Side-chain changes in a minibinder against GDP-mannose pyrophosphatase

The starting design is a 67-residue minibinder that lays two helices across a patch of helix, strand and loop on GDP-mannose pyrophosphatase from a Planctomycetaceae bacterium. All structures and outcomes here come from computation, not from experiment.

Target sequence: MSKSPDLNVIARGRFVRLVNDNGWEYAERERGHDVVAIVAVTDQDELILTEQYRPAVKRRVIDIPAGLAGDTEDFDGESSATAAARELEEETGYIATSFRELCTVPTSPGLTSETVTIYLAEGLTKHGEGGGDESESIVVHTVALHKLAVWLRARERESMLIDPKVFAGVWLREQAVDSSKSCDPVEE

Starting binder sequence: SRRRREELERELKYLEDQLEIAIMLLKRAIEKVKREGPTEQSIRVIEILTERIRELIIEIIEVLRQM

A model of the two together, with the target as the first chain:
Amino acid sequence: MSKSPDLNVIARGRFVRLVNDNGWEYAERERGHDVVAIVAVTDQDELILTEQYRPAVKRRVIDIPAGLAGDTEDFDGESSATAAARELEEETGYIATSFRELCTVPTSPGLTSETVTIYLAEGLTKHGEGGGDESESIVVHTVALHKLAVWLRARERESMLIDPKVFAGVWLREQAVDSSKSCDPVEE
Amino acid sequence: SRRRREELERELKYLEDQLEIAIMLLKRAIEKVKREGPTEQSIRVIEILTERIRELIIEIIEVLRQM
């Protein structure tokens, strides 16, 4: 019975386990879900943000919609893009007619194995009420991009934290939008 | 050229993914109407998704013609 096949699991919770990987300790999800996040912008250049309490930091956190890609047989083989669209609708009630993958980033690689794939969603229409399930208690905000900096500072004065994906998502969108407006595509 | 073909293949993959998304959302919207009955908004969402699917198919055809 070798420790190599077990990856040296130090502790195991219901949802997360602590592992030792050749001397490096980190947390990983008990089930290996892909994580998706969505930069969702309305036709009026408004960013959809979420607000929820996060026990790990004991604060309310402003984020963009995010969730786990499905892992049941019903969603087996589901693309991350399809998961992003479903997650956006479930959390916020919006559907979008365009989804574009922007990049995959780590969350906190010194502490966890988690990565997140960030999508840009456009062509938003409100379909339902959203709000996630009752256990998530998600508050949805719609904020004009040109007012975002001021709006975020006000949340910080209310002792909220801002998830890095908000900043990264906005920056990534700006890069993608600027590229698509070029009359001369990149010649490589 | 190889670069042009690679661009077309990436565009096709993107459009195929968008089509898969639109179809999935349309199915969910139809199921919602079946469960809860139609509303002006729920029918409008179905109309939006149907038109999106049509647009995506046209775009896919245009990409295929260039390959």

On the binder's first helix, Y14 and Q18 hydrogen-bond to a target strand at S98 and the backbone of F99. Binder I21 rests against target A81 and F99, binder M24 against target T82 and R86, and binder L25 against target I95. Farther along, binder R28 pairs with target E89 and E90, and binder K32 meets the target's loop residue H127. From the second helix, Q41, V45, I48, L49 and R52 contact target K126, H127, T125, I95 and T97, respectively.

Each mutant changes binder residues in the best design so far, which is initially the starting design.

We begin with E20→T + V45→Y. E20 only grazes target S79 and T82, while V45 sits against target H127. The predicted outcome is a much looser binder than the start. No reliable bound arrangement emerges. A tyrosine ring may be too bulky for the valine's place, but the two changes cannot be judged separately.

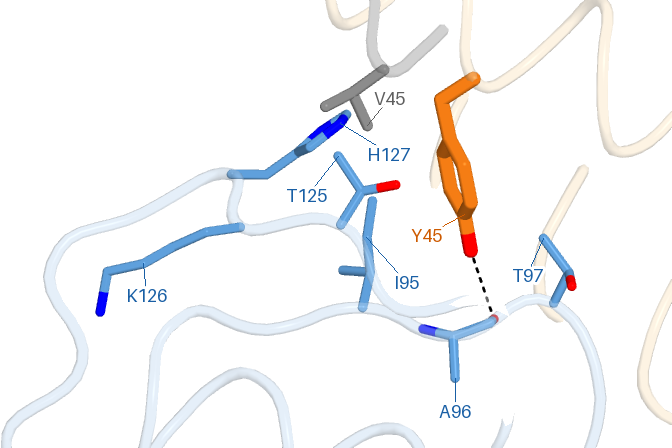
V45→Y, with the old side chain in gray, the new one in orange, and target residues including I95, T125 and H127 in blue. In every panel, a dashed line is a polar contact in that particular model; the text goes by what most predictions agree on, which may be fewer bonds.

V45→L + R52→N replaces the same valine beside target H127, along with an arginine that lies against target T97 and hydrogen-bonds to its backbone. Once these changes are made, the binder is expected to grip far more loosely than the starting design. It cannot be placed on the target with confidence. Asparagine may be too short to reach the strand, though the leucine could also contribute.

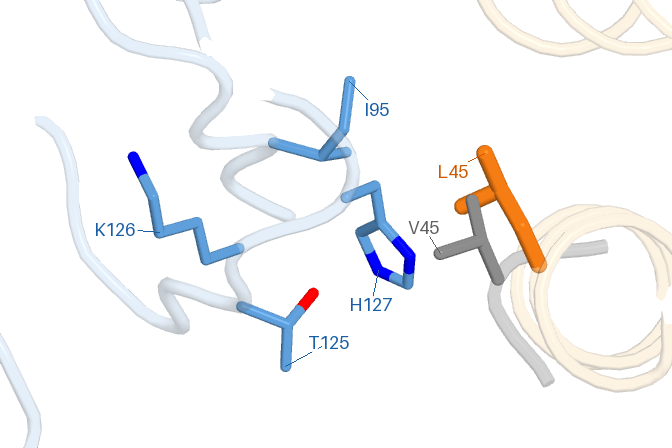
V45→L beside target I95, T125, K126 and H127.

R52→Y changes only the arginine that bonds to the backbone of target T97. This mutant is predicted to lose a great deal of affinity, and its position on the target becomes uncertain. A rigid ring probably cannot imitate a flexible chain that lies along the strand and offers it a hydrogen bond.

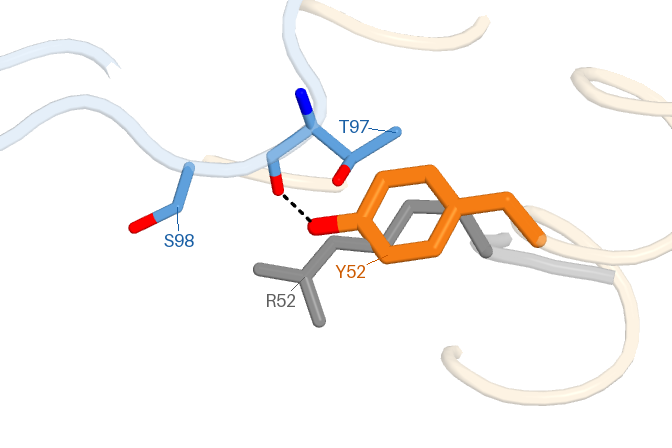
R52→Y near target T97 and S98.

R44→Q + R52→Q exchanges two arginines, one brushing target T125 and the other bonded to target T97. The pair is expected to weaken binding. Q44 has no lasting contact, while Q52 keeps both the packing and the backbone bond. Glutamine thus seems able to fill the structural role at position 52. The contacts do not clearly explain the loss, although the removed positive charges may matter.

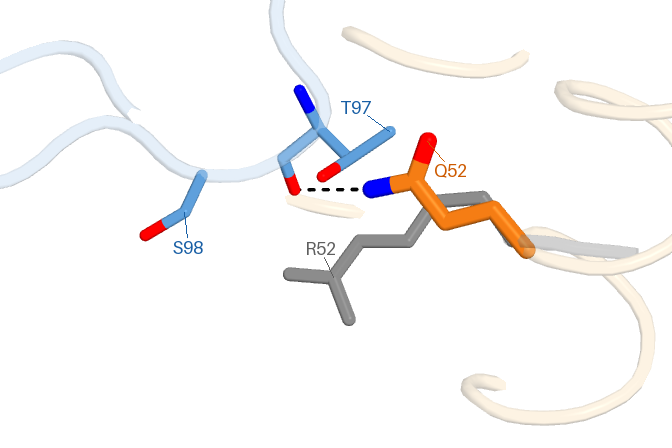
R52→Q alongside target T97 and S98.

In L25→P + R52→Q, the original leucine leans on target I95 and the arginine on target T97. As modelled, this form grips far less tightly than the start and finds no dependable binding position. Since Q52 could still reach the strand in the previous mutant, proline is the likelier cause. It lacks the backbone NH that a helix needs for its internal hydrogen bonds, and here it falls in mid-helix.

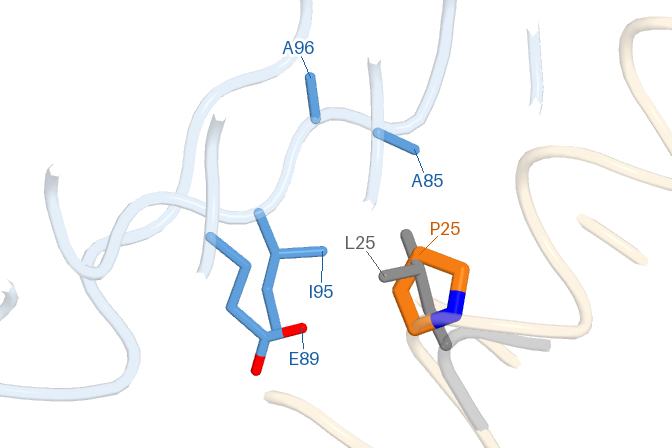
L25→P facing target A85, E89, I95 and A96.

Y14→F + V45→L alters the tyrosine bonded to target S98 and the valine against target H127. In short, the prediction is much worse. F14 now rests on target R100, L45 still meets target H127, and binder R28 adds packing against target E90. However, binder Q41, I48 and L49 let go of target K126, T125 and I95. The longer leucine may push the second helix away, although the missing tyrosine hydroxyl could share the blame.

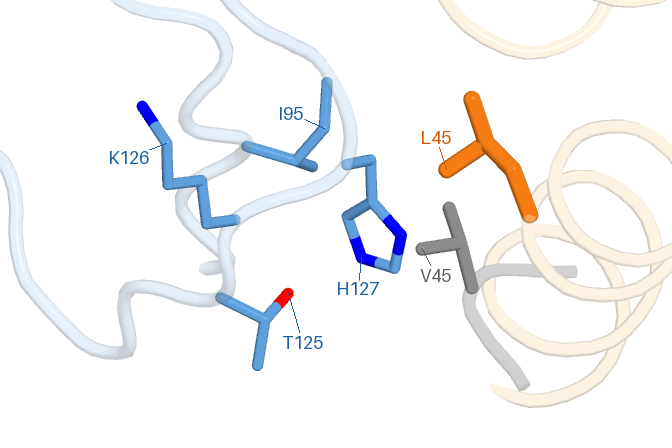
V45→L with target I95 and the stretch from T125 to H127.

Y14→S changes the partner of target S98 on its own. The computed result is a looser binder than the start. S14 makes no persistent contact, and a new touch between binder M24 and target A85 does not compensate. Serine has a hydroxyl too, but presumably holds it too close to the helix to reach the target.

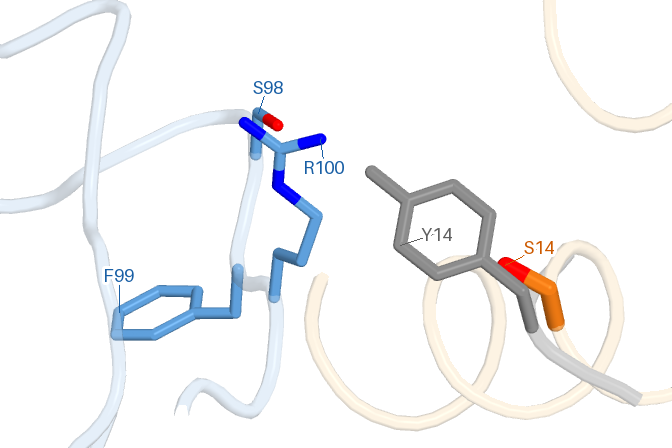
Y14→S opposite target S98, F99 and R100.

I21→A + A22→M changes two neighbors: I21 lies against target A81 and F99, while A22 has no regular partner. With both changes made, the binder is predicted to grip far more tightly, and this becomes the best design so far. A21 sits against target T82, and M22 reaches target T97 and F99. Binder E20 gains hydrogen bonds to target T82 and the S79 backbone, and binder M24 meets target A85, although binder Y14 loses its bond to target S98.

A plausible reading is that alanine lets the binder settle closer to the target helix while flexible, nonpolar methionine fills space over the strand. Neither change is tested alone, so the credit belongs to the pair, and both are carried forward.

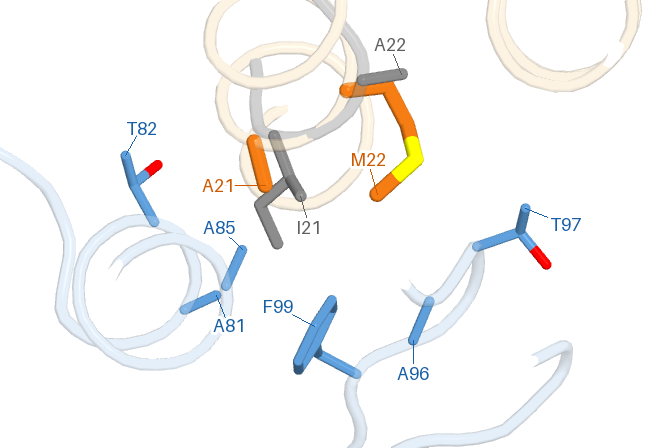
I21→A + A22→M among target A81, T82, A85, A96, T97 and F99.

On this new background comes Y14→W + Q41→K. Y14 now only skims target S98 and F99, and Q41 bonds to the backbone of target K126. The mutant is predicted to lose affinity. W14 gains a hydrogen bond to the target's F99 backbone, but K41 hardly reaches target K126, and binder E20 loses its bond to target S79. The lost bonds may outweigh the new one, and placing two lysines near each other could add repulsion.

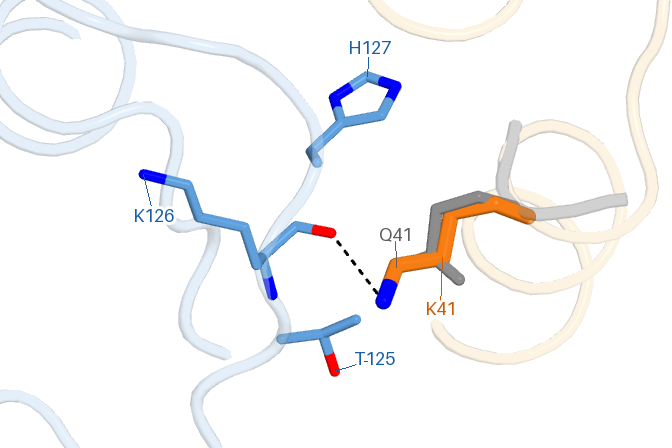
Q41→K next to target T125, K126 and H127.

A21→M + R28→Y replaces the alanine against target T82 and the arginine that forms salt bridges with target E89 and E90. These changes are expected to weaken binding greatly, and no convincing complex forms in the model. Methionine may crowd the target helix, while tyrosine offers the glutamates no positive charge. Either or both could be responsible.

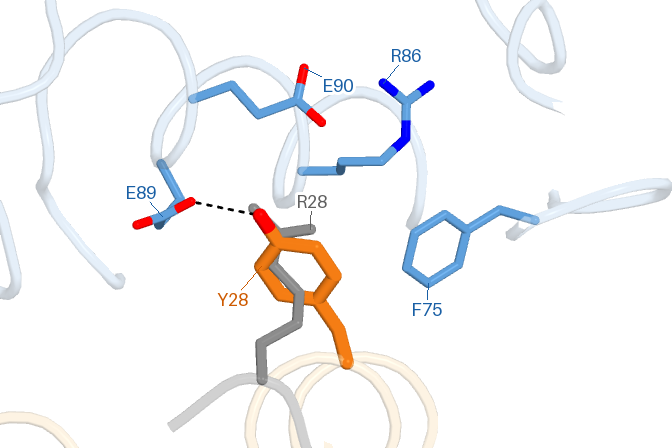
R28→Y among target F75, R86, E89 and E90.

V33→A trims a first-helix residue that has no stable contact with the target. This form is predicted to grip about as tightly as the best design so far. Alanine makes no contact either, which probably explains the indifference, and the change is not kept.

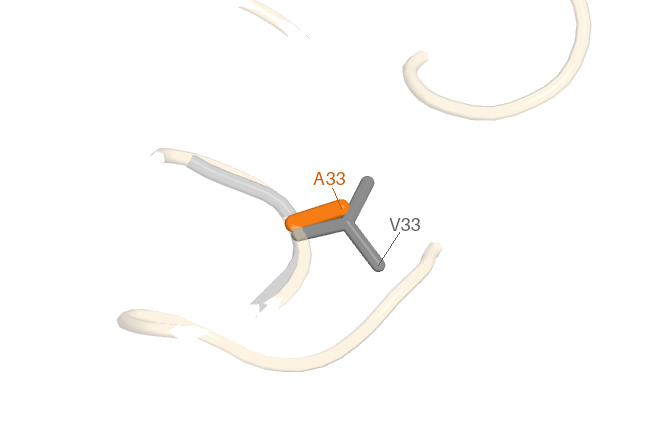
V33→A, with no target residue near enough to draw.

R28→E reverses the charge of the residue paired with target E89 and E90. In a word, the prediction is worse. The salt bridges vanish, and E28 only brushes target R86. That nearby arginine apparently cannot make up for setting a negative side chain opposite two others.

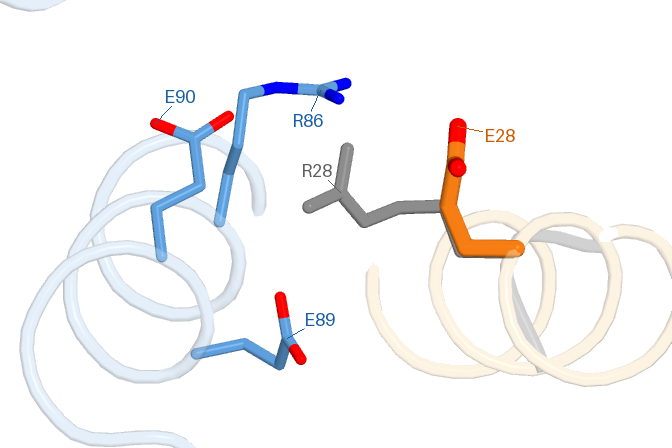
R28→E facing target R86, E89 and E90.

A21→Q + R52→I changes the residues that meet target T82 and T97, respectively. The modelled binder is far looser than the best design so far, with no trustworthy placement. Glutamine may be too large for the close approach at position 21, and the isoleucine side chain cannot hydrogen-bond to the strand. Their shares of the loss are unknown.

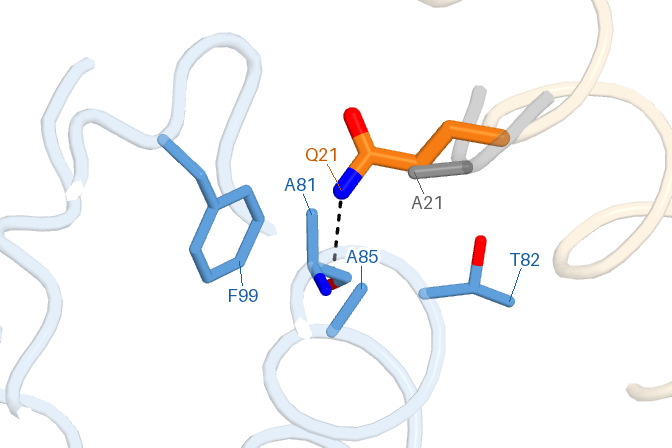
A21→Q beside target A81, T82, A85 and F99.

R28→H + R52→I replaces both the arginine at target E89 and E90 and the one at target T97. After these changes, the binder is expected to hold on much more loosely, and its docking is again uncertain. Histidine is shorter than arginine and mostly uncharged at neutral pH, while isoleucine is nonpolar, so each helix probably loses a polar anchor.

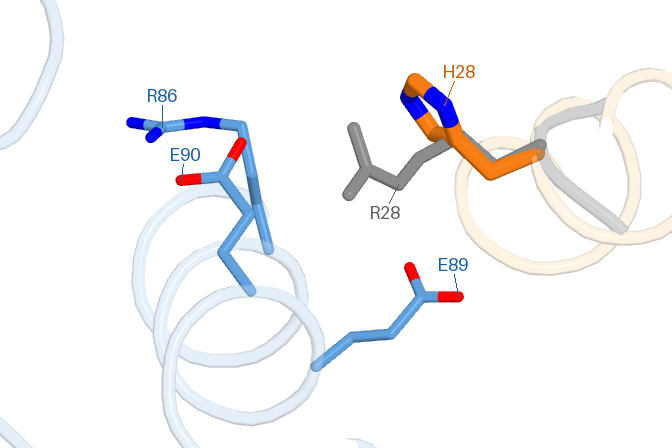
R28→H near target R86, E89 and E90, with the mutant laid onto the earlier design's pose.

R44→K changes a residue in glancing contact with target T125. The mutant is predicted to keep roughly the affinity of the best design so far. K44 retains the charge but has no steady partner, suggesting that the light touch contributes little. R44 stays.

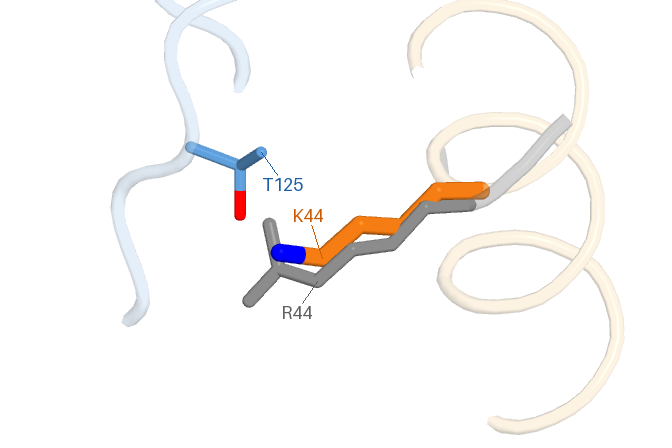
R44→K near target T125.

Q18→N shortens the amide side chain that rests on target F99 and bonds to its backbone. The change is expected to improve binding, and it is carried forward in the new best design so far. N18 keeps both interactions, while binder Y14 regains its bond to target S98 and settles against target R100. Making the same bond with one less methylene group may draw this part of the helix toward the strand and leave less flexibility to be lost on binding.

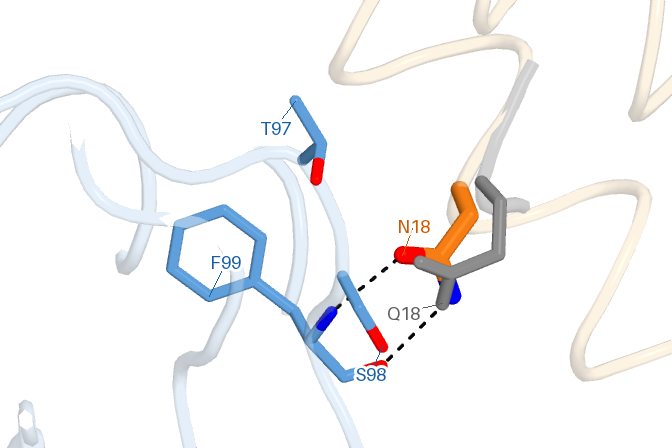
Q18→N alongside target T97, S98 and F99.

R3→E reverses a charge near the binder's N-terminus, where the arginine has no lasting target contact. In the model, this form grips about as tightly as the best design so far. E3 also finds no partner, and it is not adopted. Compared with the same swap at position 28, this suggests that charge matters chiefly where it faces the target.

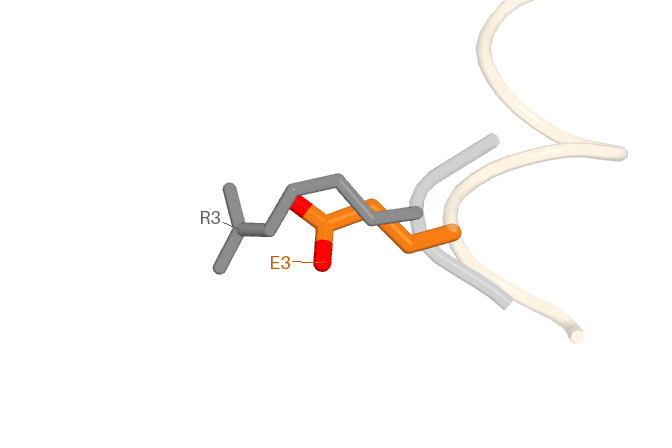
R3→E, with no target residue close enough to show.

L15→V + E40→P alters one residue in each helix, neither in regular contact with the target. Summed up in a word, the prediction is neutral, and neither change is kept. Both new residues stay off the interface, though binder E20 adds packing against target T82. Proline is probably tolerated here because it lies near the start of the second helix, where its missing NH matters little.

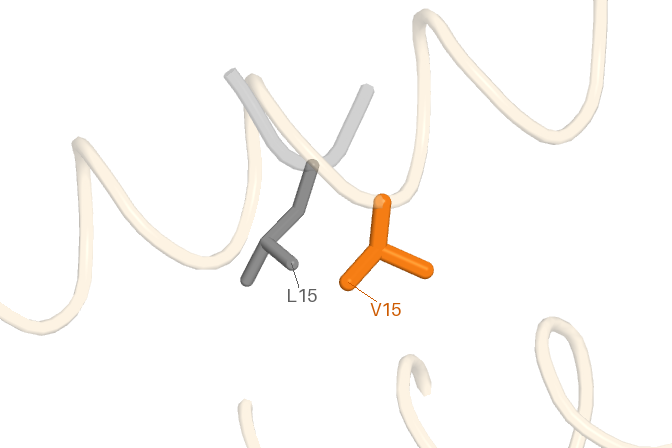
L15→V, with no target residue within drawing range.

The best design overall carries Q18→N + I21→A + A22→M. It is predicted to bind far better than the start, and its interface is modelled with confidence.

Final binder sequence: SRRRREELERELKYLEDNLEAMIMLLKRAIEKVKREGPTEQSIRVIEILTERIRELIIEIIEVLRQM

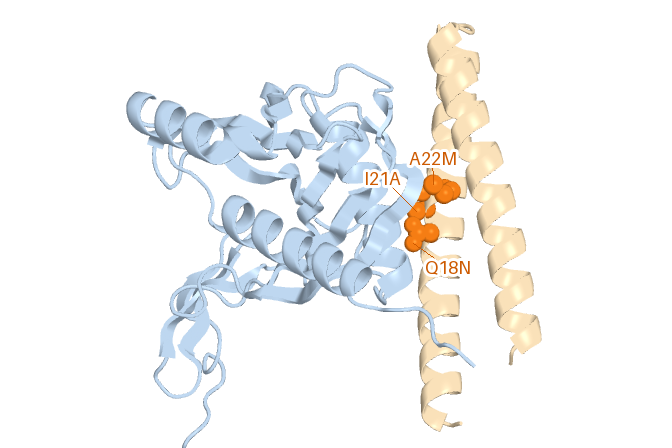
The whole final complex, with the target in pale blue, the binder in pale orange and the side chains that differ from the start as orange spheres.

At the center of this interface, the predictions favor a small residue at binder position 21, against target T82, together with a long nonpolar one at 22, over target T97 and F99. Binder M24, L25 and L49 extend that packing across the target helix and I95, while binder K32, V45 and I48 cover target H127 and T125.

Around this center, they favor polar side chains of suitable reach: tyrosine at binder position 14 for target S98 and R100, asparagine at 18 for the target's F99 backbone, and arginine at 28 for target E89 and E90. The favored design also keeps E20 bonded to target T82, and Q41 and R52 bonded to the target backbone at K126 and T97.

The predictions argue against serine at binder position 14, negative charge at 28 and tyrosine at 52. Larger residues at 21 or 45 and proline at 25 also look best avoided, though that evidence comes only from paired changes. The outlying positions 3, 15, 33 and 40 accept the changes tried, as 44 accepts lysine, but none offers a predicted gain.